The target is a PilZ domain-containing protein from Alphaproteobacteria.

Target sequence: MTDSGSDREIVPQALGGRKEARLVSVFTVRIVWVDMSYSCHGRLRDVSPGGARIVAEGGEKPRGDIHLLANLPGEAEPRRIDAKLRWQVGETLGVRFEPAITLELLHALAGLDGPPPN

Starting binder sequence: MTFEELLEAALARVSPREHPKLEKLFASALEDQRRALERKGRSSEESQALYLGQVRWLMREFVAQRKAKARAQQ

Co-folded model of the target and the binder:
């Protein structure tokens, strides 16, 4: 009988599919241009360790790299996520995180960091 | 420290020519803070703390970039 850790959990990588790490998200972030000339709200649509799709709620389009600020529950300081803009269609941005985010942060952004409070 | 005190401190550290840039950078956070102040109760306090944290981050990063530029010119 095995009761050890979950080394063999159903990680999407082990199942062969590549959508295994891309999770639906509705987390609200602040999008900050790295040149510190503009910021606006953004709402995630999905997130993976390596990137996200974000609906930007500001009128100006970023021309390059951005920071995302994410306020996690119980944390007074926002988490900074550095990202490169990969594409933009309308108000939706496709970004790549550099570096990739931790699984802990990924799950928090996707609302999977534990049972819901209610 | 209040949001206004933080913004005033930032403005004092930059030339007036850069004030419109700071206003543009902070615009949505200023509006969020204003809305949070109009609310009452625990939800308002939580929102104010959240947006104050974001404003502190923006201010620190803006100032840090200016200091880095000044050092590179020495």
């Amino acid at each position: 009988m095995t009761d050890s850790g979950s080394d063999r959990e159903i990680v999407p990588q082990a199942l062969g599919g590549r959508k295994e790490a891309r999770l639906v998200s509705v987390f609200t972030v602040r999008i900050v241009w790295v040149d510190m000339s503009y910021s606006c709200h953004g709402r995630l649509r999905d997130v993976s360790p390596g990137g996200a799709r974000i609906v930007a709620e500001g009128g100006e389009k970023p021309r390059g790299d951005i920071h995302l600020l994410a306020n996690l529950p119980g944390e007074a300081e926002p988490r900074r996520i550095d990202a490169k803009l990969r594409w933009q269609v309308g108000e939706t941005l496709g970004v790549r995180f550099e570096p990739a985010i931790t699984l802990e942060l990924l799950h928090a952004l996707a609302g999977l960091d534990g049972p819901p409070p209610n | 420290m209040t949001f206004e005190e933080l913004l005033e401190a930032a403005l004092a550290r930059v030339s007036p020519r850069e004030h419109p840039k700071l206003e543009k950078l902070f615009a949505s956070a200023l509006e969020d803070q204003r809305r949070a102040l109009e609310r009452k109760g625990r939800s308002s306090e939580e929102s104010q703390a959240l947006y104050l944290g974001q404003v502190r981050w923006l201010m620190r990063e803006f100032v840090a970039q200016r200091k880095a530029k000044a050092r590179a010119q020495q």

Every structure and binding outcome here comes from prediction, and none has been measured.

Round 1. The binder's Leu25 rests on target Met36, Ser37 and Tyr38 and hydrogen-bonds through the backbone to Ser39. Its Gln54 hydrogen-bonds to target Arg30 and Asn71 and touches Leu69. What do L25M and Q54S do together?

Result: The modelled interaction gets much weaker, and no reliable bound structure emerges. Serine is probably too short to bridge glutamine's partners, though the methionine may contribute. The starting sequence remains the working design.

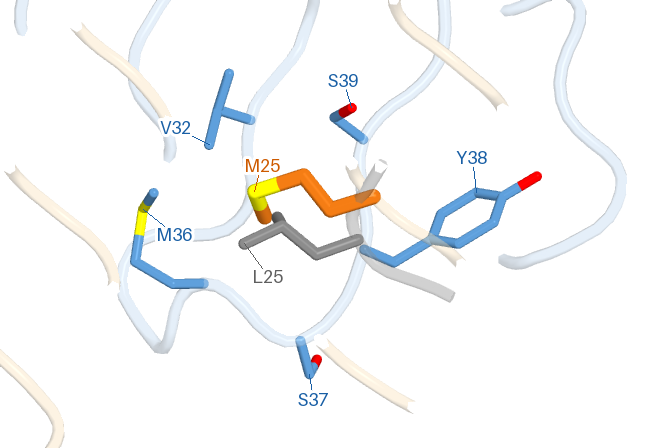
L25M beside target Met36, Ser37, Tyr38 and Ser39, with the old side chain gray, the new one orange and target residues blue. Here and below, any dashes link polar atoms that lie close in one sampled model; the text counts only contacts that most of the models share.

Round 2. Binder Trp57 lies against target Val32, Met36, His67, Leu69, Pro78 and Arg80. What follows from W57E?

Result: The modelled interaction weakens and the binder shifts. Of those partners, glutamate keeps only Leu69 and Pro78. A small charged group likely cannot cover this largely nonpolar patch as an indole ring does.

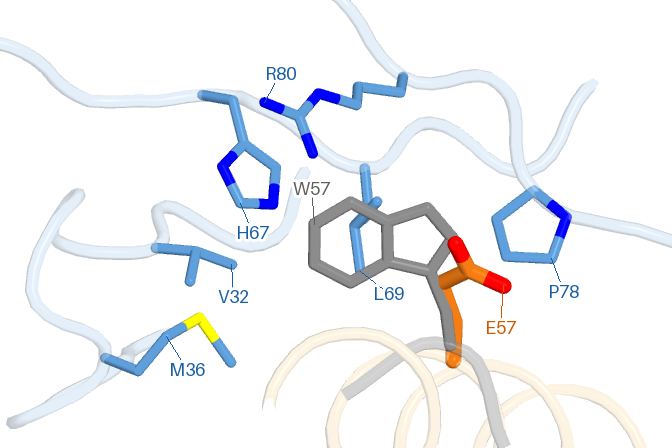
W57E among target Val32, Met36, His67, Leu69, Pro78 and Arg80.

Round 3. Binder Ala36 has no lasting target contact, while Leu58 touches target Val32. How does A36Q with L58I fare?

Result: The modelled interaction gets stronger, and both mutations enter the working design. Gln36 reaches target His41 and hydrogen-bonds to Glu57, while Ile58 touches target Met36 as well as Val32. The longer polar reach, the reshaped hydrophobic contact or both could be responsible.

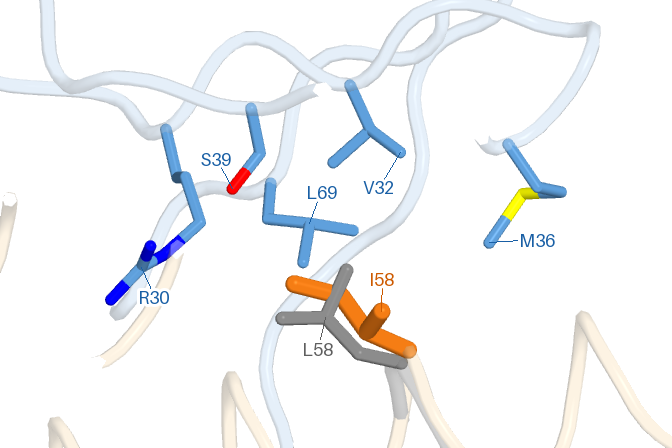
L58I near target Arg30, Val32, Met36, Ser39 and Leu69.

Round 4. Binder Tyr51 leans on target His41, and Arg56 forms a salt bridge with target Glu77. What happens with Y51W and R56V?

Result: A much weaker modelled interaction follows. Trp51 only grazes target Arg30, Val56 has no steady partner, and binder Gln54 loses a hydrogen bond to target His41. Both the lost ring contact and the lost charge pair may matter.

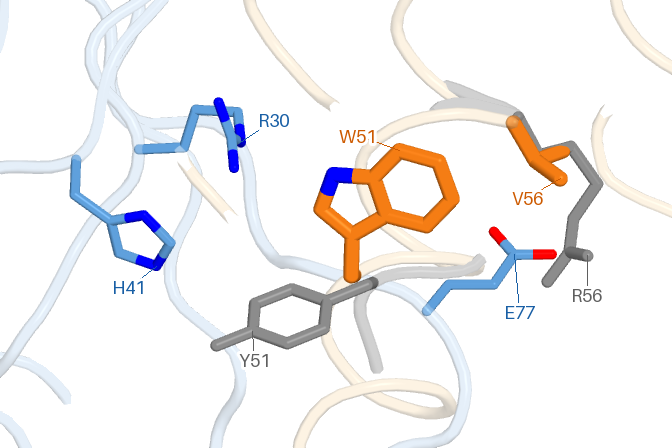
Y51W and R56V with target Arg30, His41 and Glu77.

Round 5. Binder Arg39 pairs with target Glu57 but also sits near the positive target Arg43. What is the effect of R39G?

Result: The modelled interaction weakens sharply. The salt bridge disappears, and binder Asp32 and Tyr51 lose contacts with target His41. Glycine may also loosen the helix that carries Asp32.

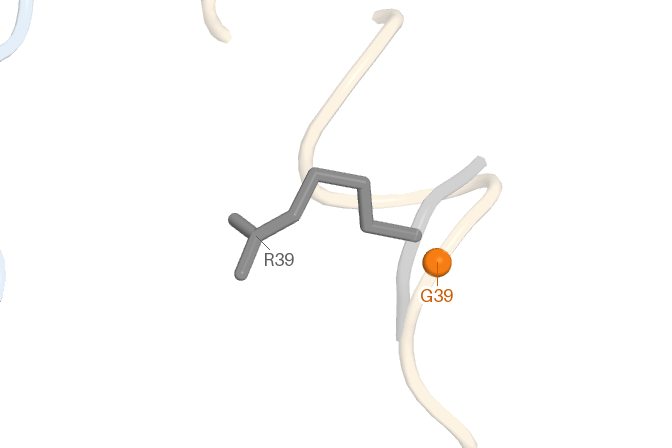
R39G, with the previous binder overlaid on the new pose and no target residue near enough to draw.

Round 6. Binder Gln54 hydrogen-bonds to target Arg30, His41 and Asn71, and Phe62 sits on target Met36. How do Q54N and F62H compare?

Result: The modelled interaction is far weaker, with no dependable placement of the binder. Asparagine keeps the amide but shortens its reach, and histidine offers methionine a more polar ring. Either could explain the loss.

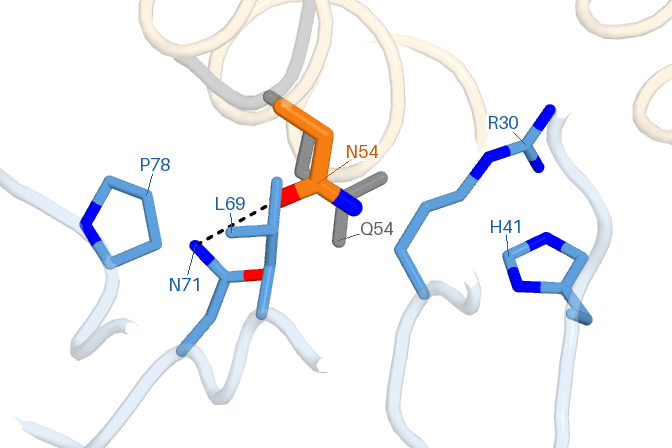
Q54N near target Arg30, His41, Leu69, Asn71 and Pro78.

Round 7. Binder Arg39 lies between target Arg43 and Glu57. What does reversing its charge with R39E do?

Result: The modelled interaction gets weaker. The new glutamate finds no steady partner, not even target Arg43. Together with round 5, this suggests that the bridge to target Glu57 outweighs the nearby repulsion. Glutamate may cost less than glycine because it suits a helix better.

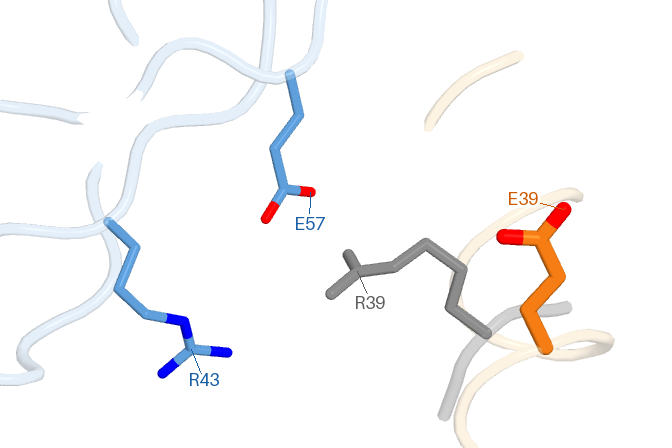
R39E with target Arg43 and Glu57.

Round 8. Binder Glu61 and Phe62 both lie against target Met36. What comes of E61A and F62N?

Result: The modelled interaction becomes much weaker, and the binder's position is uncertain. Both replacements are smaller, so they plausibly leave the target's hydrophobic methionine poorly covered.

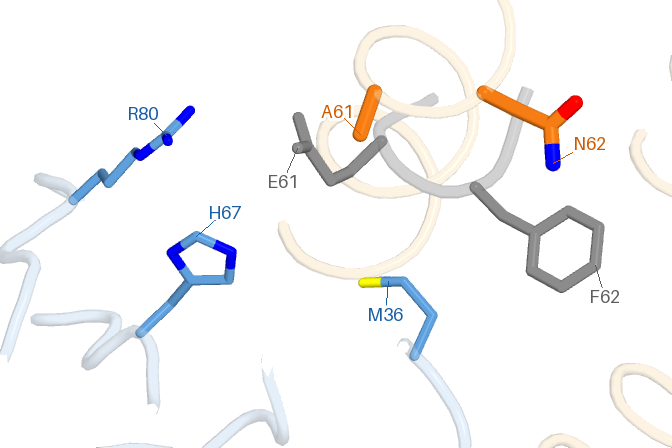
E61A and F62N, overlaid on the earlier design's pose, near target Met36, His67 and Arg80.

Round 9. Binder Asp32 forms a salt bridge with target Arg30, touches Cys40 and hydrogen-bonds to His41. Binder Leu50 rests on target Asn71. What do D32W and L50S bring?

Result: They weaken the modelled interaction. Ser50 still touches target Asn71. Trp32 meets target His41 and hydrogen-bonds to Glu57, but cannot pair with Arg30, and binder Gln36 and Arg39 lose their links to target Glu57. The bulky ring may disrupt this polar network, although its effect is not isolated.

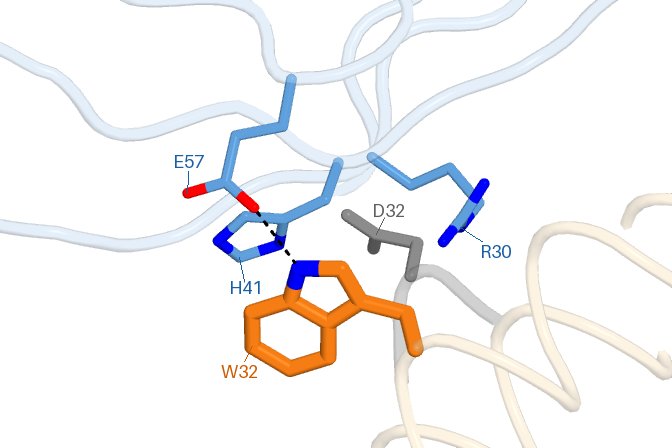
D32W near target Arg30, His41 and Glu57, with the previous binder overlaid on the new pose.

Round 10. Binder Gln36 contacts target His41 and Glu57, and Ile58 contacts target Val32 and Met36. What changes with Q36A and I58V?

Result: The modelled interaction is weaker. Ala36 loses the hydrogen bond and only brushes target His41, while Val58 keeps both partners. That hints at a role for glutamine, though valine's smaller volume could also count.

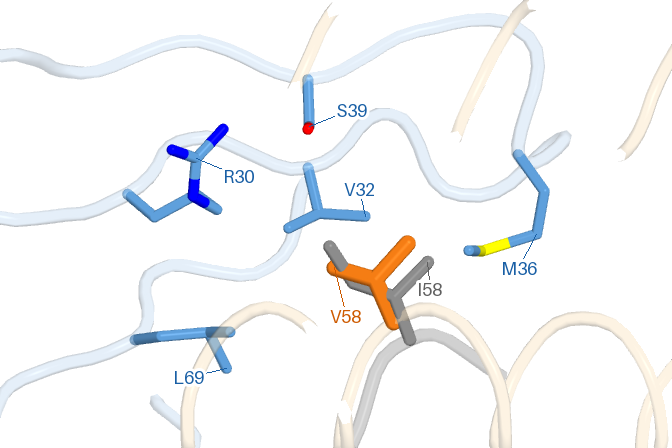
I58V near target Arg30, Val32, Met36, Ser39 and Leu69.

Round 11. Binder Asp32 pairs with target Arg30 and bonds to His41, while Val55 lightly touches the same arginine. How do D32R and V55I turn out?

Result: The modelled interaction gets far weaker. Arg32 trades its old partners for target Glu57, which binder Gln36 and Arg39 no longer engage, and Ile55 makes no lasting contact. A positive charge probably fits badly beside target Arg30, though the second mutation clouds the attribution.

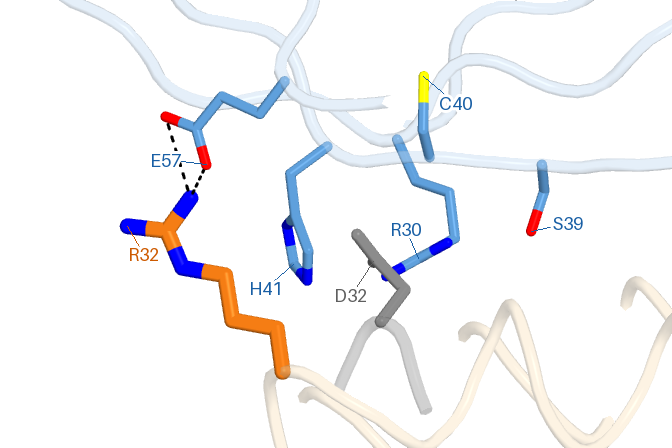
D32R with target Arg30, Ser39, Cys40, His41 and Glu57.

Round 12. Binder Leu25 sits against target Met36 and Tyr38, with Phe62 also on Met36. What is expected from L25P and F62Y?

Result: The modelled interaction weakens greatly, leaving no trustworthy complex. Proline tends to break helices, and tyrosine adds a hydroxyl at a hydrophobic contact. Their effects cannot be separated here.

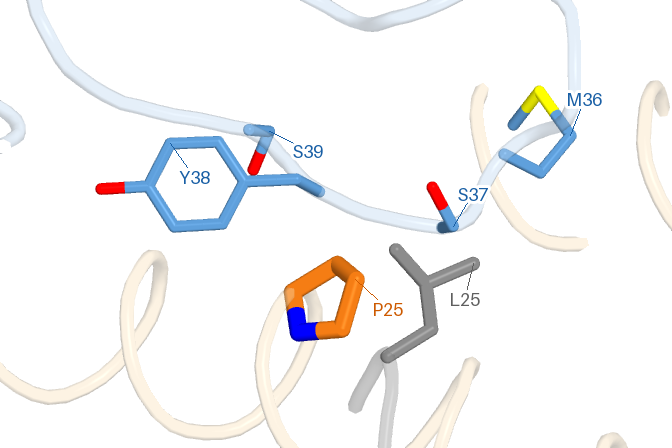
L25P beside target Met36, Ser37, Tyr38 and Ser39.

Round 13. Binder Val55 grazes target Arg30, and Ile58 touches target Val32 and Met36. What about V55A with I58L?

Result: The modelled interaction is much weaker. Yet Leu58 keeps both partners and Ala55 gives up only a marginal contact, so the contacts do not explain the size of the drop.

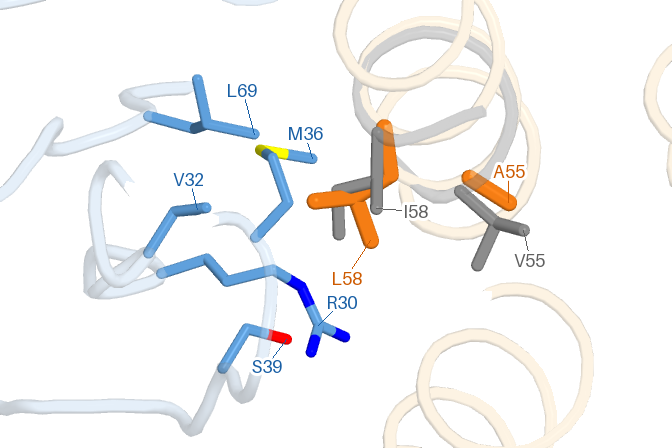
I58L and V55A near target Arg30, Val32, Met36, Ser39 and Leu69.

Round 14. Binder Lys40 has no steady target partner, whereas Phe62 lies on target Met36. Where do K40P and F62V lead?

Result: They give a far weaker modelled interaction and no well-defined pose. Proline may distort the binder's second helix even without touching the target, and valine offers less surface than the aromatic ring.

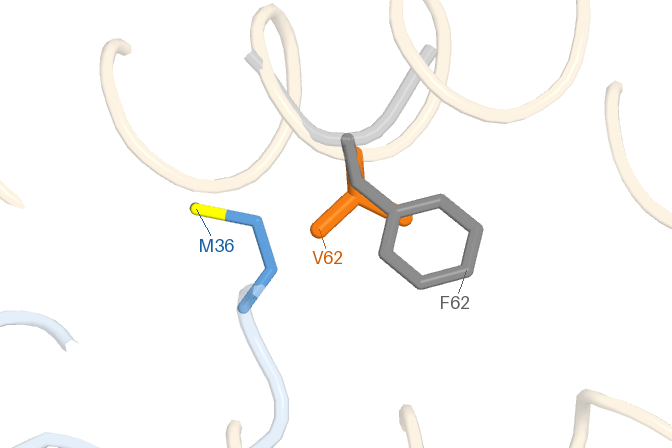
F62V with target Met36.

Round 15. Binder Arg17 makes no lasting contact with the target. What does R17K do?

Result: The modelled interaction stays about the same, and the mutation is not kept. Lysine preserves the charge and likewise has no partner, which probably explains the tolerance. Binder Trp57 loses its contact with target Pro78 at no evident cost.

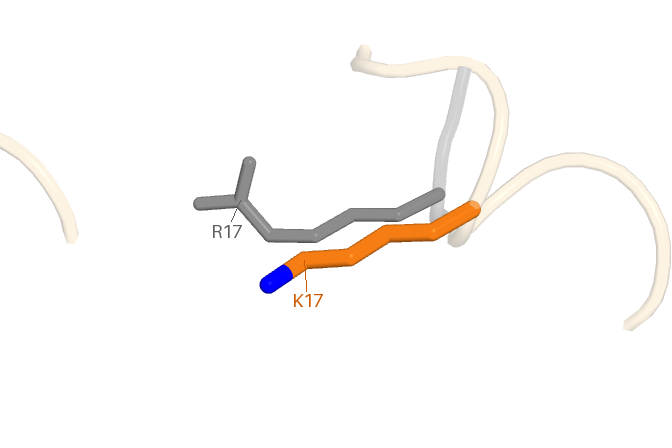
R17K, with no target residue near enough to draw.

Round 16. Binder Ala29 only skims target Arg30 and Ser39. How does A29V fare?

Result: The modelled interaction strengthens, and Val29 joins the working design. It now presses against target Arg30, probably filling space that alanine leaves open. Binder Ser28 gains a hydrogen bond to the backbone of target Ser39, while binder Gln36 loses its bond to target Glu57.

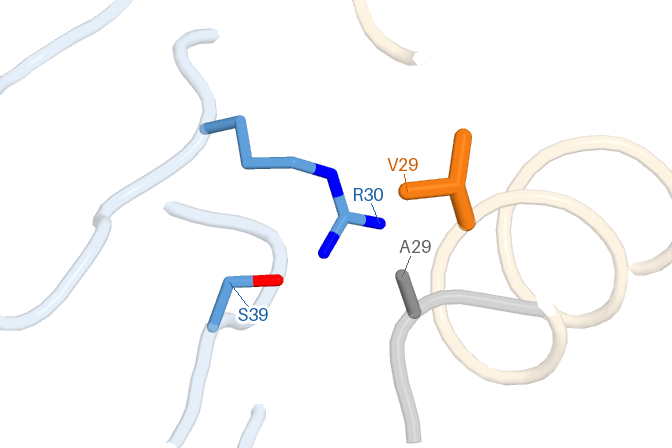
A29V with target Arg30 and Ser39.

Round 17. Binder Glu61 and Phe62 flank target Met36. What happens with E61D and F62A?

Result: The modelled interaction gets much weaker. Both still touch the methionine, and Asp61 forms a salt bridge with target Arg80, but binder Trp57 loses target Met36 and His67. The smaller side chains likely give poorer packing than a charge pair can make up for.

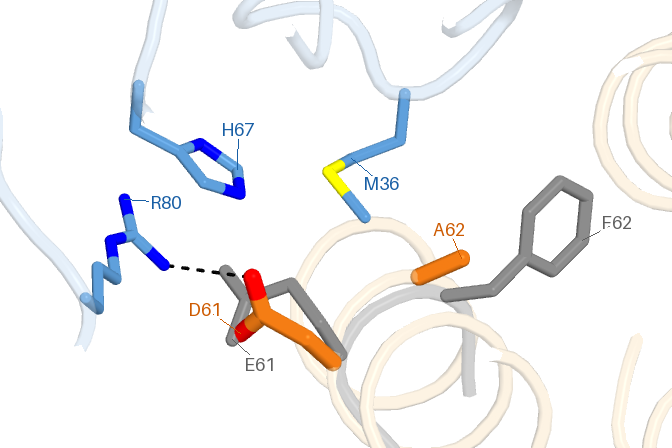
E61D and F62A near target Met36, His67 and Arg80.

Round 18. Binder Ser28 hydrogen-bonds to the backbone of target Ser39, and Gly53 only brushes target Ala76 and Pro78. What do S28Q and G53S do?

Result: A stronger modelled interaction follows, and both mutations pass into the working design. Gln28 keeps the backbone bond and also lies against target Tyr38, while Ser53 hydrogen-bonds to target Asn71. Each adds a contact, so either or both may help.

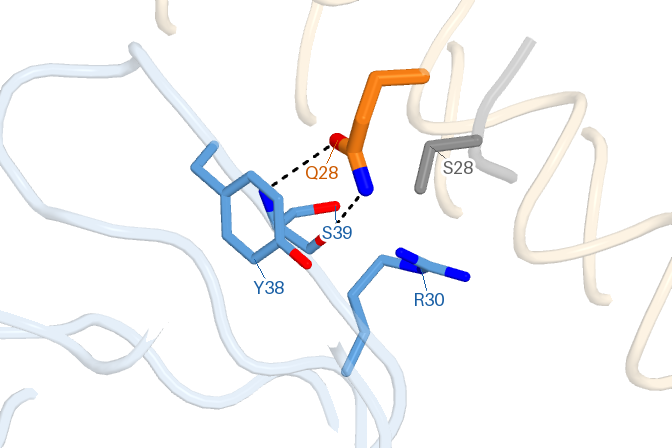
S28Q with target Arg30, Tyr38 and Ser39.

Round 19. Binder Ser44 has no steady target contact, and Leu50 touches target Asn71. What is the effect of S44P and L50I?

Result: The modelled interaction weakens. Pro44 has no partner either and Ile50 still touches target Asn71, so the contacts offer no explanation.

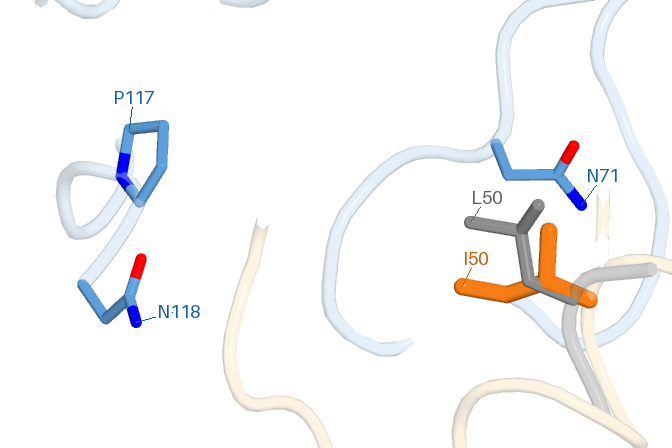
L50I near target Asn71, Pro117 and Asn118.

The best design is the one from round 18, carrying S28Q, A29V, A36Q, G53S and L58I. Its modelled interaction is much stronger than that of the starting binder, and its interface is confidently predicted.

Final binder sequence: MTFEELLEAALARVSPREHPKLEKLFAQVLEDQRRQLERKGRSSEESQALYLSQVRWIMREFVAQRKAKARAQQ

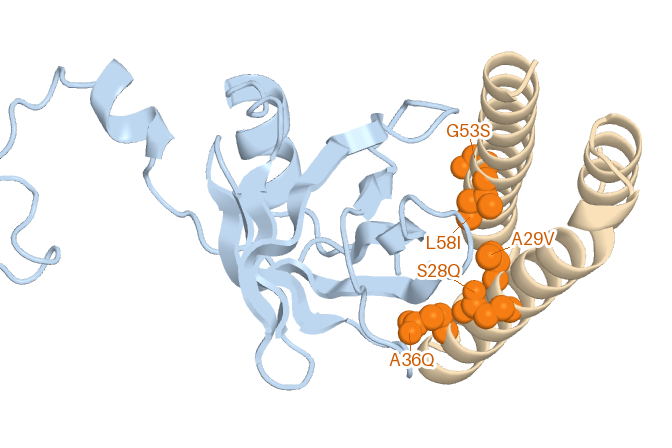
The whole final complex, with the target pale blue, the binder pale orange and side chains that differ from the start as orange spheres.

The predictions favor a hydrophobic core with a polar rim. Binder Trp57 supplies a broad ring over target Val32, His67, Leu69, Pro78 and Arg80. Binder Leu25, Ile58 and Phe62 gather around target Met36, and the small, nonpolar binder Val29 fits against target Arg30. Every variant that replaces Phe62 is predicted to bind much more weakly, though each carries a second mutation.

Around the rim, they favor an acid at binder position 32 for target Arg30, and arginines at binder positions 39 and 56 for target Glu57 and Glu77. Binder Gln54 has the length to link target Arg30 and Asn71, Gln28 reaches target Tyr38 and Ser39, Ser53 bonds to target Asn71, and Tyr51 rests on target His41. Binder Gln36 is retained but has no steady contact in the final model. Apart from positions 29, 39 and 57, these preferences rest on paired mutations.

The predictions disfavor a small charged residue in place of Trp57, lost or reversed charges at the salt bridges, shorter side chains at position 54 or around target Met36, and proline or glycine substitutions in the helices that carry these contacts.